A nanobody against the inducible T-cell costimulator

The starting design is a nanobody that sits against the inducible T-cell costimulator (ICOS), using both its CDR loops and its framework to cover a proline-rich loop and the neighbouring strands. All structures and outcomes here are computed, and none is measured in a laboratory.

Target sequence: TGEIQGSANYEMFIFHNGGVQILCKYPDIVQQFKMQLLKGGQILCDLTKTKGSGNTVSIKSLKFCHSQLSNNSVSFFLYNLDHSHANYYFCNLSIFDPPPFKVTLTGGYLHIYESQLAAQGTENLYFQ

Starting design: EVQLVESGGGLVQAGGSLRLSCVASGITYLSNYMAWYRQPPGNERDWVATIDGDETYYADSVKGRFTVSRDNAKNTLYLQMNSLEPEDTATYYCWDDNRQIWGQGTLVTVSS

In silico complex, binder last:
């Protein structure tokens, strides 16, 4: 398990293995959109969901970005927890379908404590 | 009263080009966010393209072939459609986000 930080529109999880999950929520009705993760005002990661061929969903993201689409949320994953992860993170939602277009910027500061850094160093491969 | 009127639709051969216009009347300015949608015969409305200030976004099916642009002095939104395919056949609608209004639509038919 890990420590949860966030609010109704975003959540941030720090896992004992040093992983960080930043979950950006979007409303049920949204079908095509772009979600960007900003760290300190810079785009760190994104995910674009559009309608693909036939019944498929087309998903595109930055090539070095680890992201995952779920119902009502996009998760972005960071690894190898260190002090530089302590920063402001914002979810920037741009809606293409359906209208109306709304940009929603939600987020906050991710706190990193020395106990979390120390715990990372003692974890082993038995966590599956 | 604010109205959006699309024009420039018609019959065109596959591989051809058309430029659609959407003229806003009754207002001085287009919204910062404007978009094109289309409704193919017998199908649901599809998103085509969005312009948000200087940024443009496109549906996968039109990327590289369609270009959305605007002329604020003329209160006109454009959609340049190149390399048209029969699957592009639809009624095309203009959307103004601040005002929450649709245009009347303009029919584009792409024949083989």
């Amino acid at each position: 398990t890990g420590e949860i930080q966030g609010s109704a529109n975003y959540e941030m999880f720090i896992f004992h293995n040093g992983g960080v999950q930043i979950l950006c929520k979007y409303p049920d009705i949204v079908q095509q959109f772009k979600m960007q993760l900003l760290k300190g005002g810079q785009i760190l990661c994104d995910l674009t969901k559009t309608k693909g061929s036939g019944n498929t969903v087309s998903i595109k993201s930055l090539k070095f970005c680890h992201s995952q689409l779920s119902n009502n949320s996009v998760s972005f994953f960071l690894y190898n927890l260190d002090h530089s992860h302590a920063n402001y993170y914002f979810c920037n939602l741009s809606i293409f379908d359906p209208p109306p277009f709304k940009v929603t910027l939600t987020g906050g500061y991710l706190h990193i404590y020395e106990s979390q850094l120390a715990a990372q160093g003692t974890e082993n491969l038995y966590f599956q | 009263e604010v109205q959006l009127v699309e024009s420039g639709g018609g019959l065109v051969q596959a591989g051809g080009s058309l430029r659609l216009s959407c003229v806003a009347s009754g207002i001085t300015y287009l919204s910062n966010y404007m978009a094109w949608y289309r409704q193919p015969p017998g199908n649901e409305r599809d998103w085509v393209a969005t312009i948000d200030g200087d940024e443009t976004y496109y549906a996968d099916s039109v990327k590289g072939r369609f270009t959305v642009s605007r002329d604020n002095a003329k209160n006109t939104l454009y959609l340049q459609m190149n390399s048209l395919e029969p699957e592009d056949t639809a009624t095309y609608y203009c959307w103004d986000d601040n005002r929450q209004i649709w245009g009347q639509g303009t029919l584009v038919t792409v024949s083989s």

Numbering runs sequentially along each chain, not by an antibody scheme. The target's Pro99, Pro100 and Phe101 are surrounded by binder Tyr33 (CDR1), Asp52 (CDR2), Trp95 and Asp97 (CDR3), and framework Tyr37 and Trp102. Binder Trp47 and Tyr57 rest on the target's Phe96. Each step edits the running best, initially this design.

1. What do D52T and Y57R do in CDR2? Predicted affinity is much lower. The original side chains lie against target Phe101 and Phe96, respectively, and the variant cannot be placed reliably. Arginine may be a poor partner for Phe96, but the two effects cannot be separated.

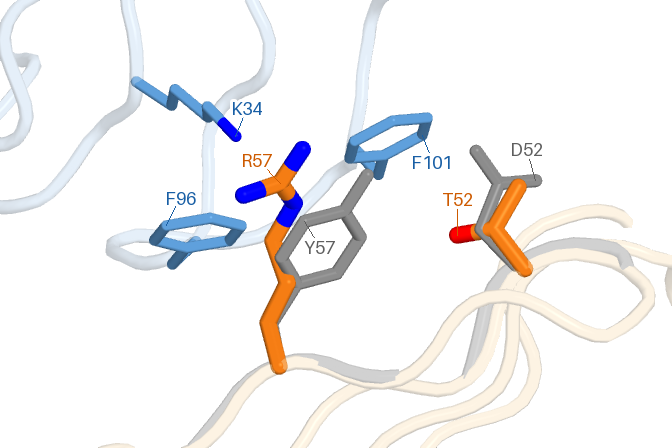
Y57R and D52T near target Lys34, Phe96 and Phe101, with old side chains gray, new ones orange and target residues blue. Here and below, any dashes link polar atoms that lie close in one sampled model; the description keeps to bonds found in a majority of the models.

2. How do Y33D, Y57M and D97Y fare together? They are predicted to be very damaging, and the pose becomes uncertain. Binder Tyr33 and Asp97 originally hydrogen-bond to the backbone of target Ile95 and Phe101, respectively, so both bonds are at risk, along with the packing on target Phe96.

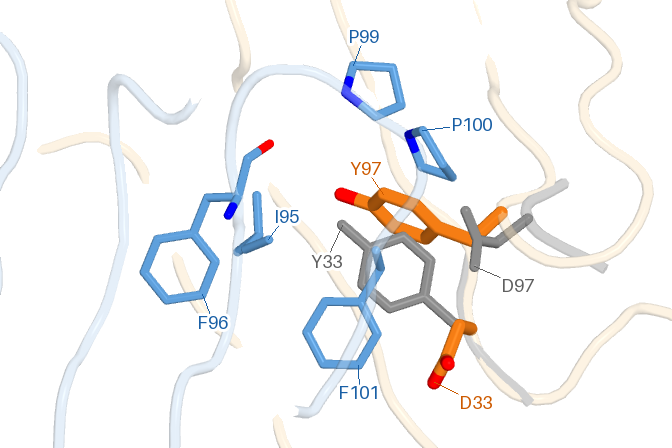
D97Y and Y33D with target Ile95, Phe96, Pro100 and Phe101.

3. What follows from Y57W with W95I? Predicted affinity drops sharply, with no dependable pose. The ring beside target Phe96 grows, while the broad ring covering target Pro99 and Pro100 disappears. Prolines pack well on aromatic faces, which isoleucine cannot offer, though either edit could be responsible.

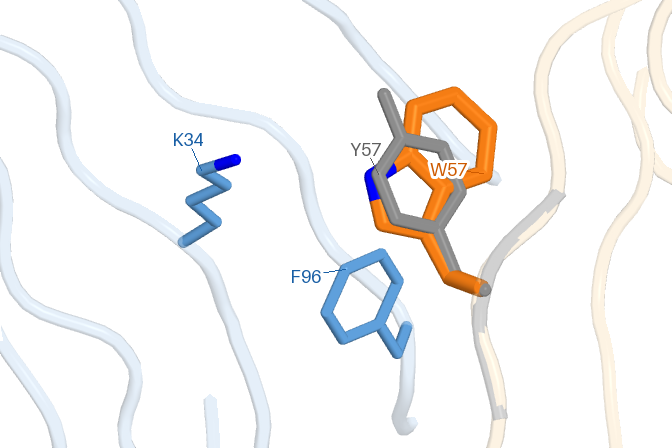
Y57W beside target Lys34 and Phe96.

4. What if Y33E accompanies Y57L? The pair is predicted to be highly damaging. It removes the rings that meet target Phe101 and Phe96, and the binder's position is left unresolved. Lost aromatic packing is a plausible cause.

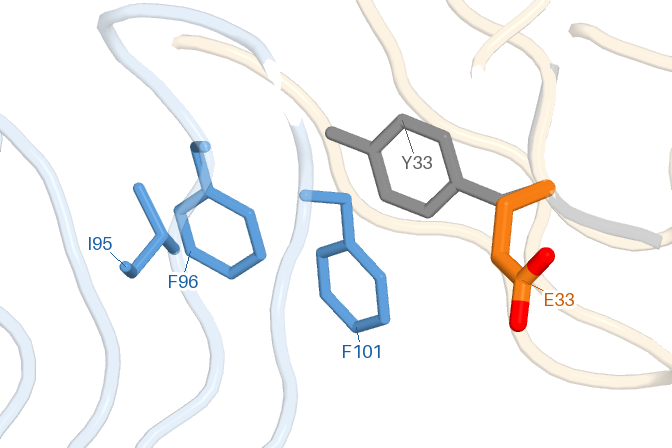
Y33E near target Ile95, Phe96 and Phe101.

5. What does W95L do alone? Predicted affinity is lower, and no trustworthy pose emerges. Leucine keeps this CDR3 position hydrophobic, which suggests that target Pro99 and Pro100 also need the breadth of tryptophan's flat ring.

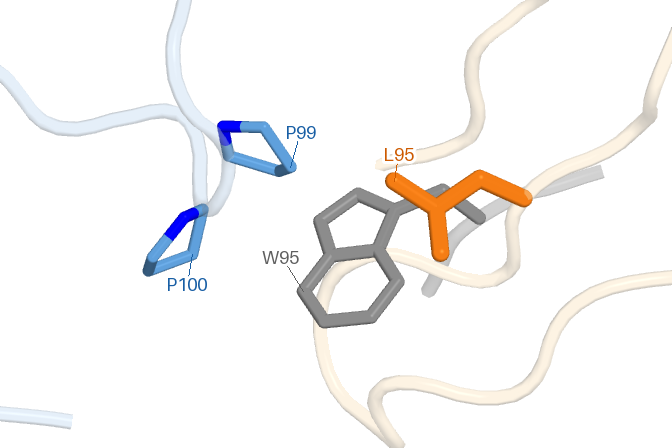
W95L with target Pro99 and Pro100.

6. And Y33K by itself? It is predicted to be severely damaging. Tyrosine lies on target Phe101 and bonds to the Ile95 backbone, whereas the lysine variant has no clear placement. A flexible, charged chain probably substitutes poorly for a ring here.

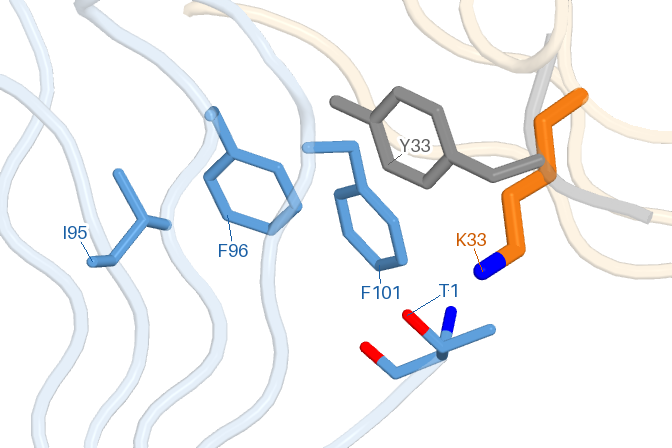
Y33K near target Ile95, Phe96 and Phe101.

7. What comes of combining D52Q, Y57R and D97H? Predicted affinity is far lower, so the starting design remains the running best. The replaced residues together touch target Phe96, Pro100 and Phe101, but without a reliable new pose, the contacts cannot locate the fault.

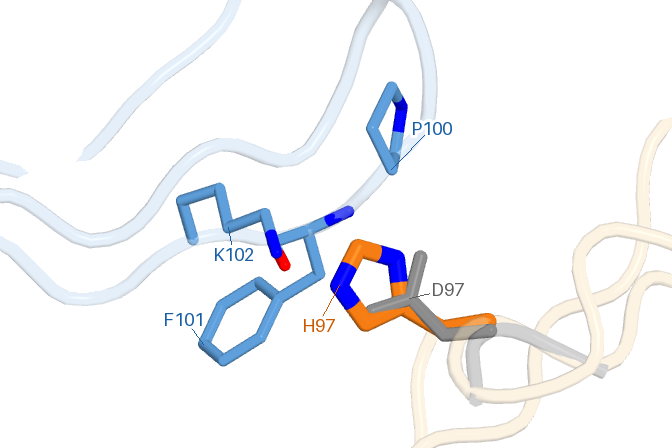
D97H with target Pro100, Phe101 and Lys102.

8. How does CDR3 respond to D97T? Predicted affinity is much higher, and the edit is carried forward. Threonine still touches target Phe101, but gives up aspartate's backbone bond there and its contact with Pro100. The pose shifts: binder Tyr37 gains packing on target Pro100 and a bond to the Phe101 backbone, and binder Thr50 meets target Phe96. Binder Trp47 leaves target Asp97, and binder Trp95 leaves target Pro99. A small, uncharged side chain may let this hydrophobic loop settle more comfortably.

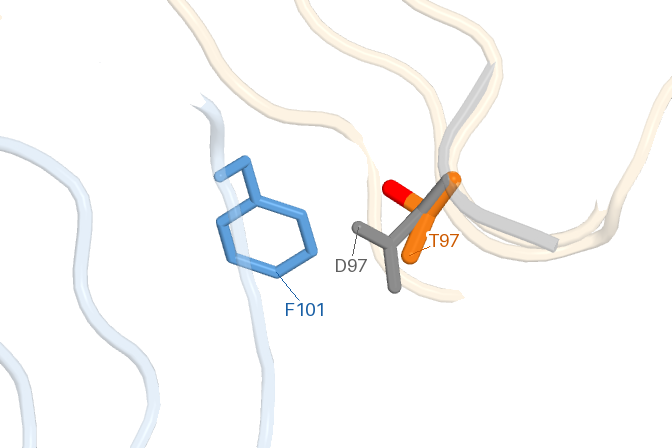
D97T beside target Phe101.

9. What happens with Y58T and W95F? They are predicted to be strongly damaging. In a shifted pose, binder Phe95 still contacts target Pro100 and Phe101, but lacks the ring NH with which tryptophan bonds to the Phe101 backbone. Binder position 58 loses a glancing contact with target Thr50, and binder Tyr37 parts from Pro100. The missing bond may matter, though it is not tested alone.

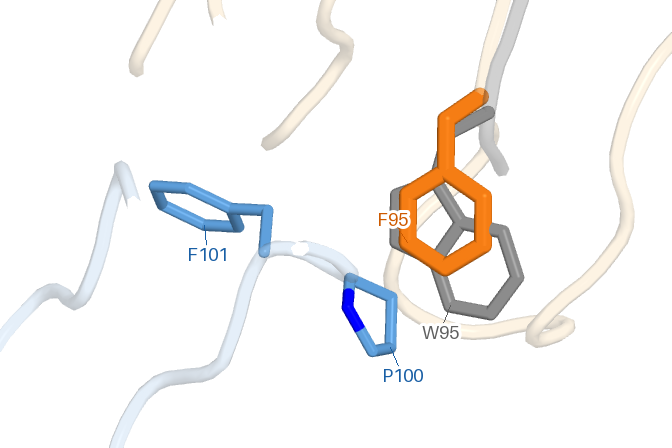
W95F with target Pro100 and Phe101.

10. What does the charge reversal D52K bring? Predicted affinity is far lower, and the pose is no longer well defined. In the running best, binder Asp52 only grazes target Lys34, but a lysine in its place could repel that positive charge.

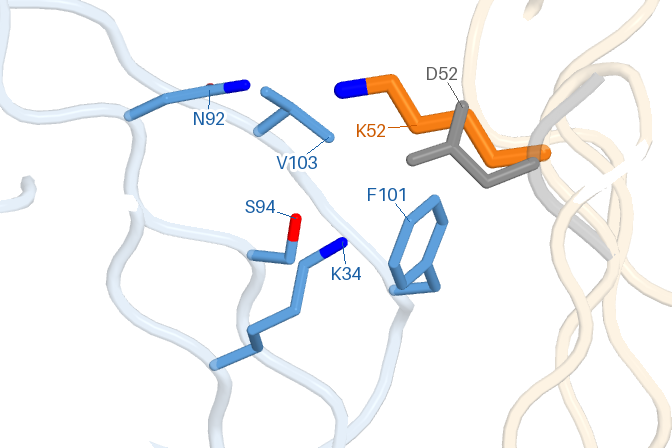
D52K near target Lys34, Ser94, Phe101 and Val103.

11. What about T50Q with T97G? This pair is predicted to be very damaging and yields no credible pose. Both binder threonines touch target Phe101, and the one at position 50 also meets Phe96. Glutamine may crowd those rings, while glycine leaves no side chain to pack.

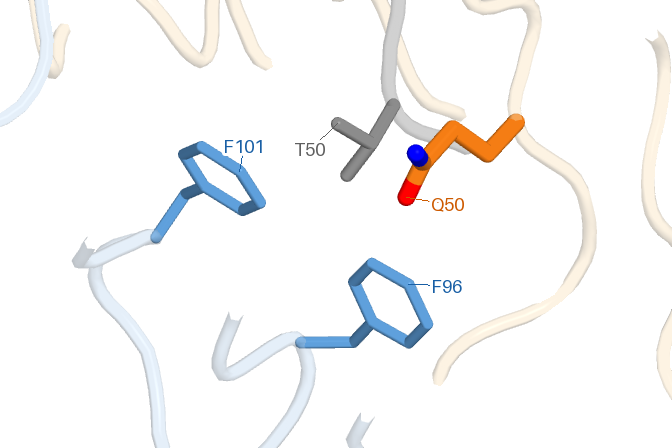
T50Q beside target Phe96 and Phe101.

12. How do D52T and Y57F compare with the running best? Their predicted affinity is much lower, with the binder's placement in doubt. Binder Tyr57 by now rests on target Phe96 and Lys34 and hydrogen-bonds to the lysine. Removing both its hydroxyl and the nearby negative charge may leave Lys34 without polar partners.

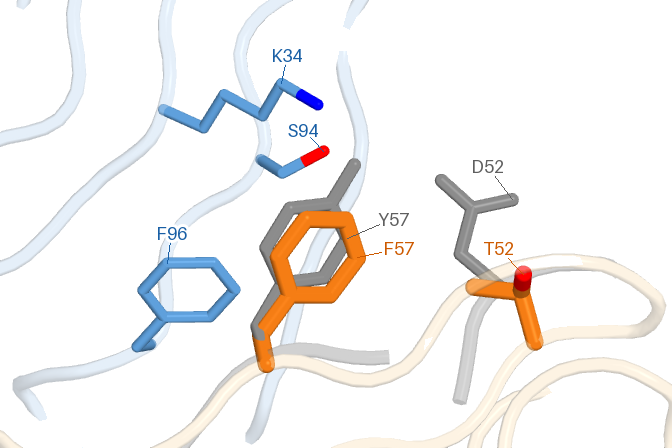
Y57F and D52T with target Lys34, Ser94 and Phe96.

13. What do Y57N, N98S and R99Y do together? They are predicted to be advantageous, and all three join the running best. Binder Asn57 keeps the bond to target Lys34 and the contact with Phe96, though it no longer packs against the lysine. Binder Glu55 gains a salt bridge to Lys34, while target Phe101 gains packing from binder Ala35 and a backbone bond from binder Thr97. Binder positions 98 and 99 make no consistent contact before or after, and no single edit can take the credit.

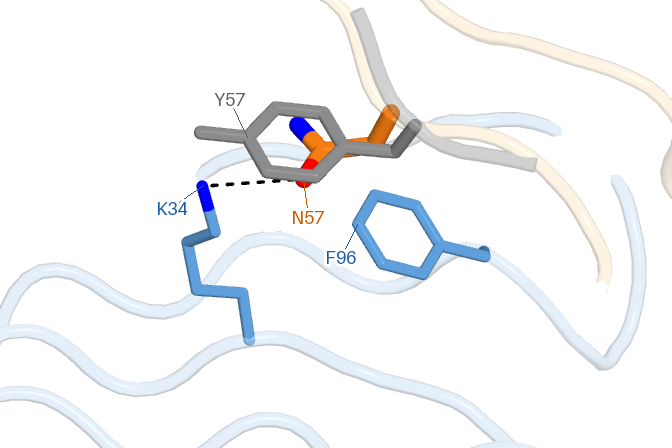
Y57N beside target Lys34 and Phe96.

14. Where do Y33V and E55L lead? To much lower predicted affinity, in a different pose. Binder Tyr33 lies on target Phe101 and Val103, whereas valine meets Lys34, Ser94, Phe96 and Phe101. Binder Leu55 touches Phe96 but cannot form the salt bridge to Lys34. The new packing apparently fails to make up for the lost ring and charge pair.

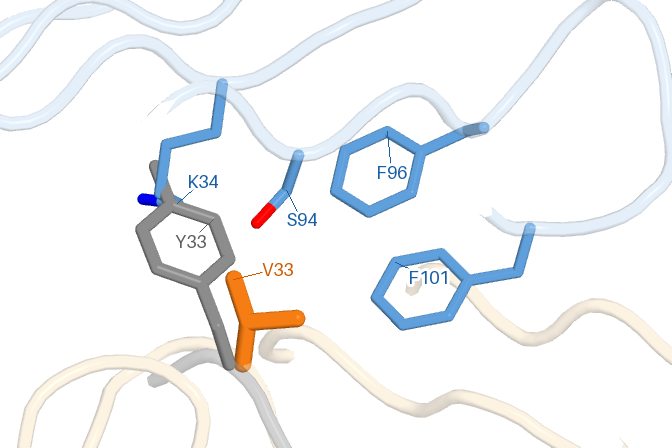
Y33V with target Lys34, Ser94, Phe96 and Phe101.

15. What is the effect of Y33W with Q100K? Predicted affinity is higher, and both edits are kept. Tryptophan meets target Phe101 and Val103 just as tyrosine does, and neither residue at binder position 100 steadily touches the target. The larger ring may cover the patch better, but the unchanged contacts do not settle which edit helps.

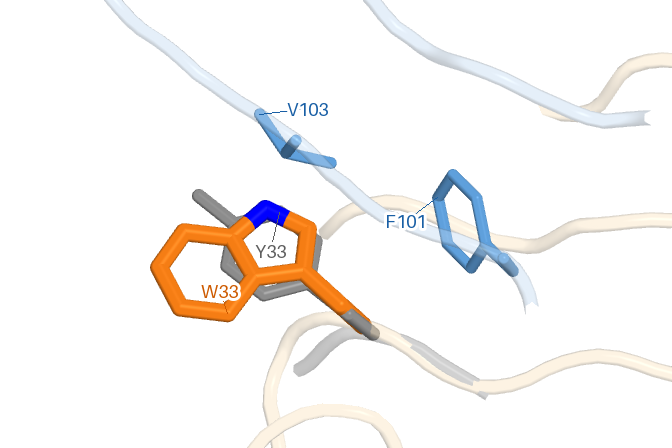
Y33W beside target Phe101 and Val103.

16. How does T97L fare? It is predicted to be damaging. Leucine reaches target Lys102 and Val103 but loses threonine's bond to the Phe101 backbone. Binder Trp33 also comes away from Val103, although binder Tyr37 gains packing on Phe101. A compact hydrogen-bonding group seems to be worth more here than hydrophobic bulk.

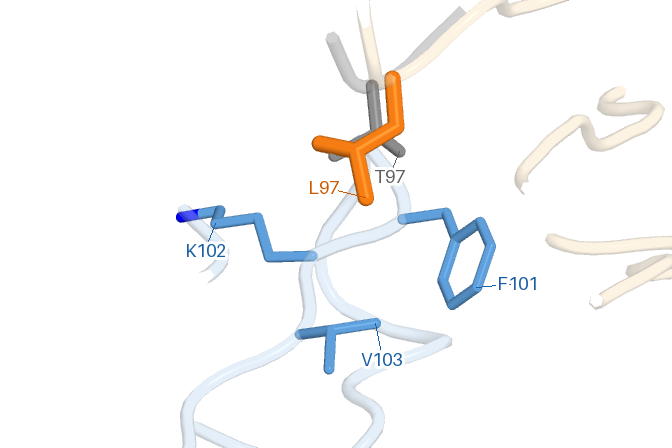
T97L with target Phe101, Lys102 and Val103.

17. What does T50Q do on its own? Predicted affinity is far lower. Glutamine touches target Phe96 and Phe101, as threonine does, while binder Trp47 loses target Gln32 and binder Tyr37 gains packing on Phe101. These small changes hardly explain so large a loss, though the longer polar chain may fit awkwardly against the rings.

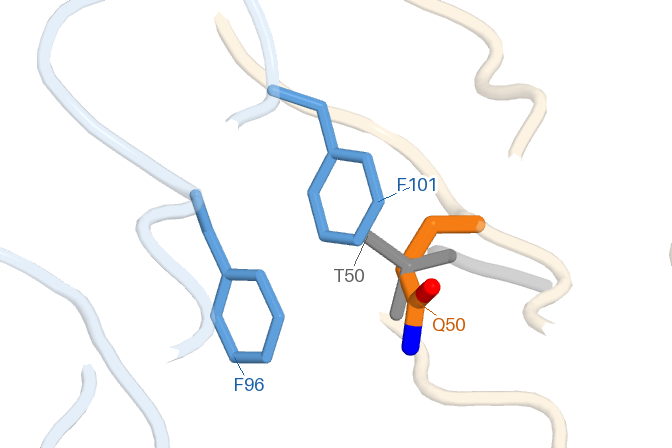
T50Q near target Phe96 and Phe101.

The best design overall comes from step 15. It carries Y33W, Y57N, D97T, N98S, R99Y and Q100K, with a confidently modelled interface and much higher predicted affinity than the start.

Final design: EVQLVESGGGLVQAGGSLRLSCVASGITYLSNWMAWYRQPPGNERDWVATIDGDETNYADSVKGRFTVSRDNAKNTLYLQMNSLEPEDTATYYCWDTSYKIWGQGTLVTVSS

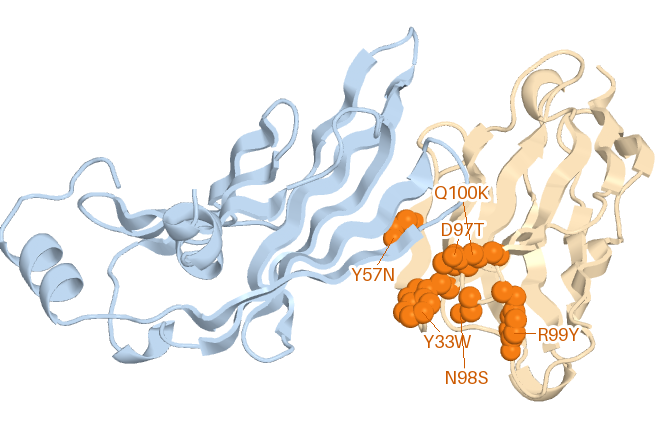
The final complex, with the target pale blue, the binder pale orange and side chains that differ from the start as orange spheres.

The predictions favor a binder that wraps target Phe96 and the Pro99–Phe101 loop in aromatic side chains while hydrogen-bonding to their backbone. That means tryptophan at binder position 95 and tryptophan or tyrosine at 33, supported by framework Tyr37, Trp47 and Trp102, which are never edited. Compact threonines suit binder positions 50, against both target phenylalanines, and 97, at the Phe101 backbone.

Near target Lys34, the favored binder residues are polar: Asn57 bonds to the lysine, Asp52 is retained, and Glu55 ends up bonded to target Gln36. The predictions argue against charge at binder position 33, smaller side chains at 95, lysine at 52, glutamine at 50, and aspartate or added bulk at 97.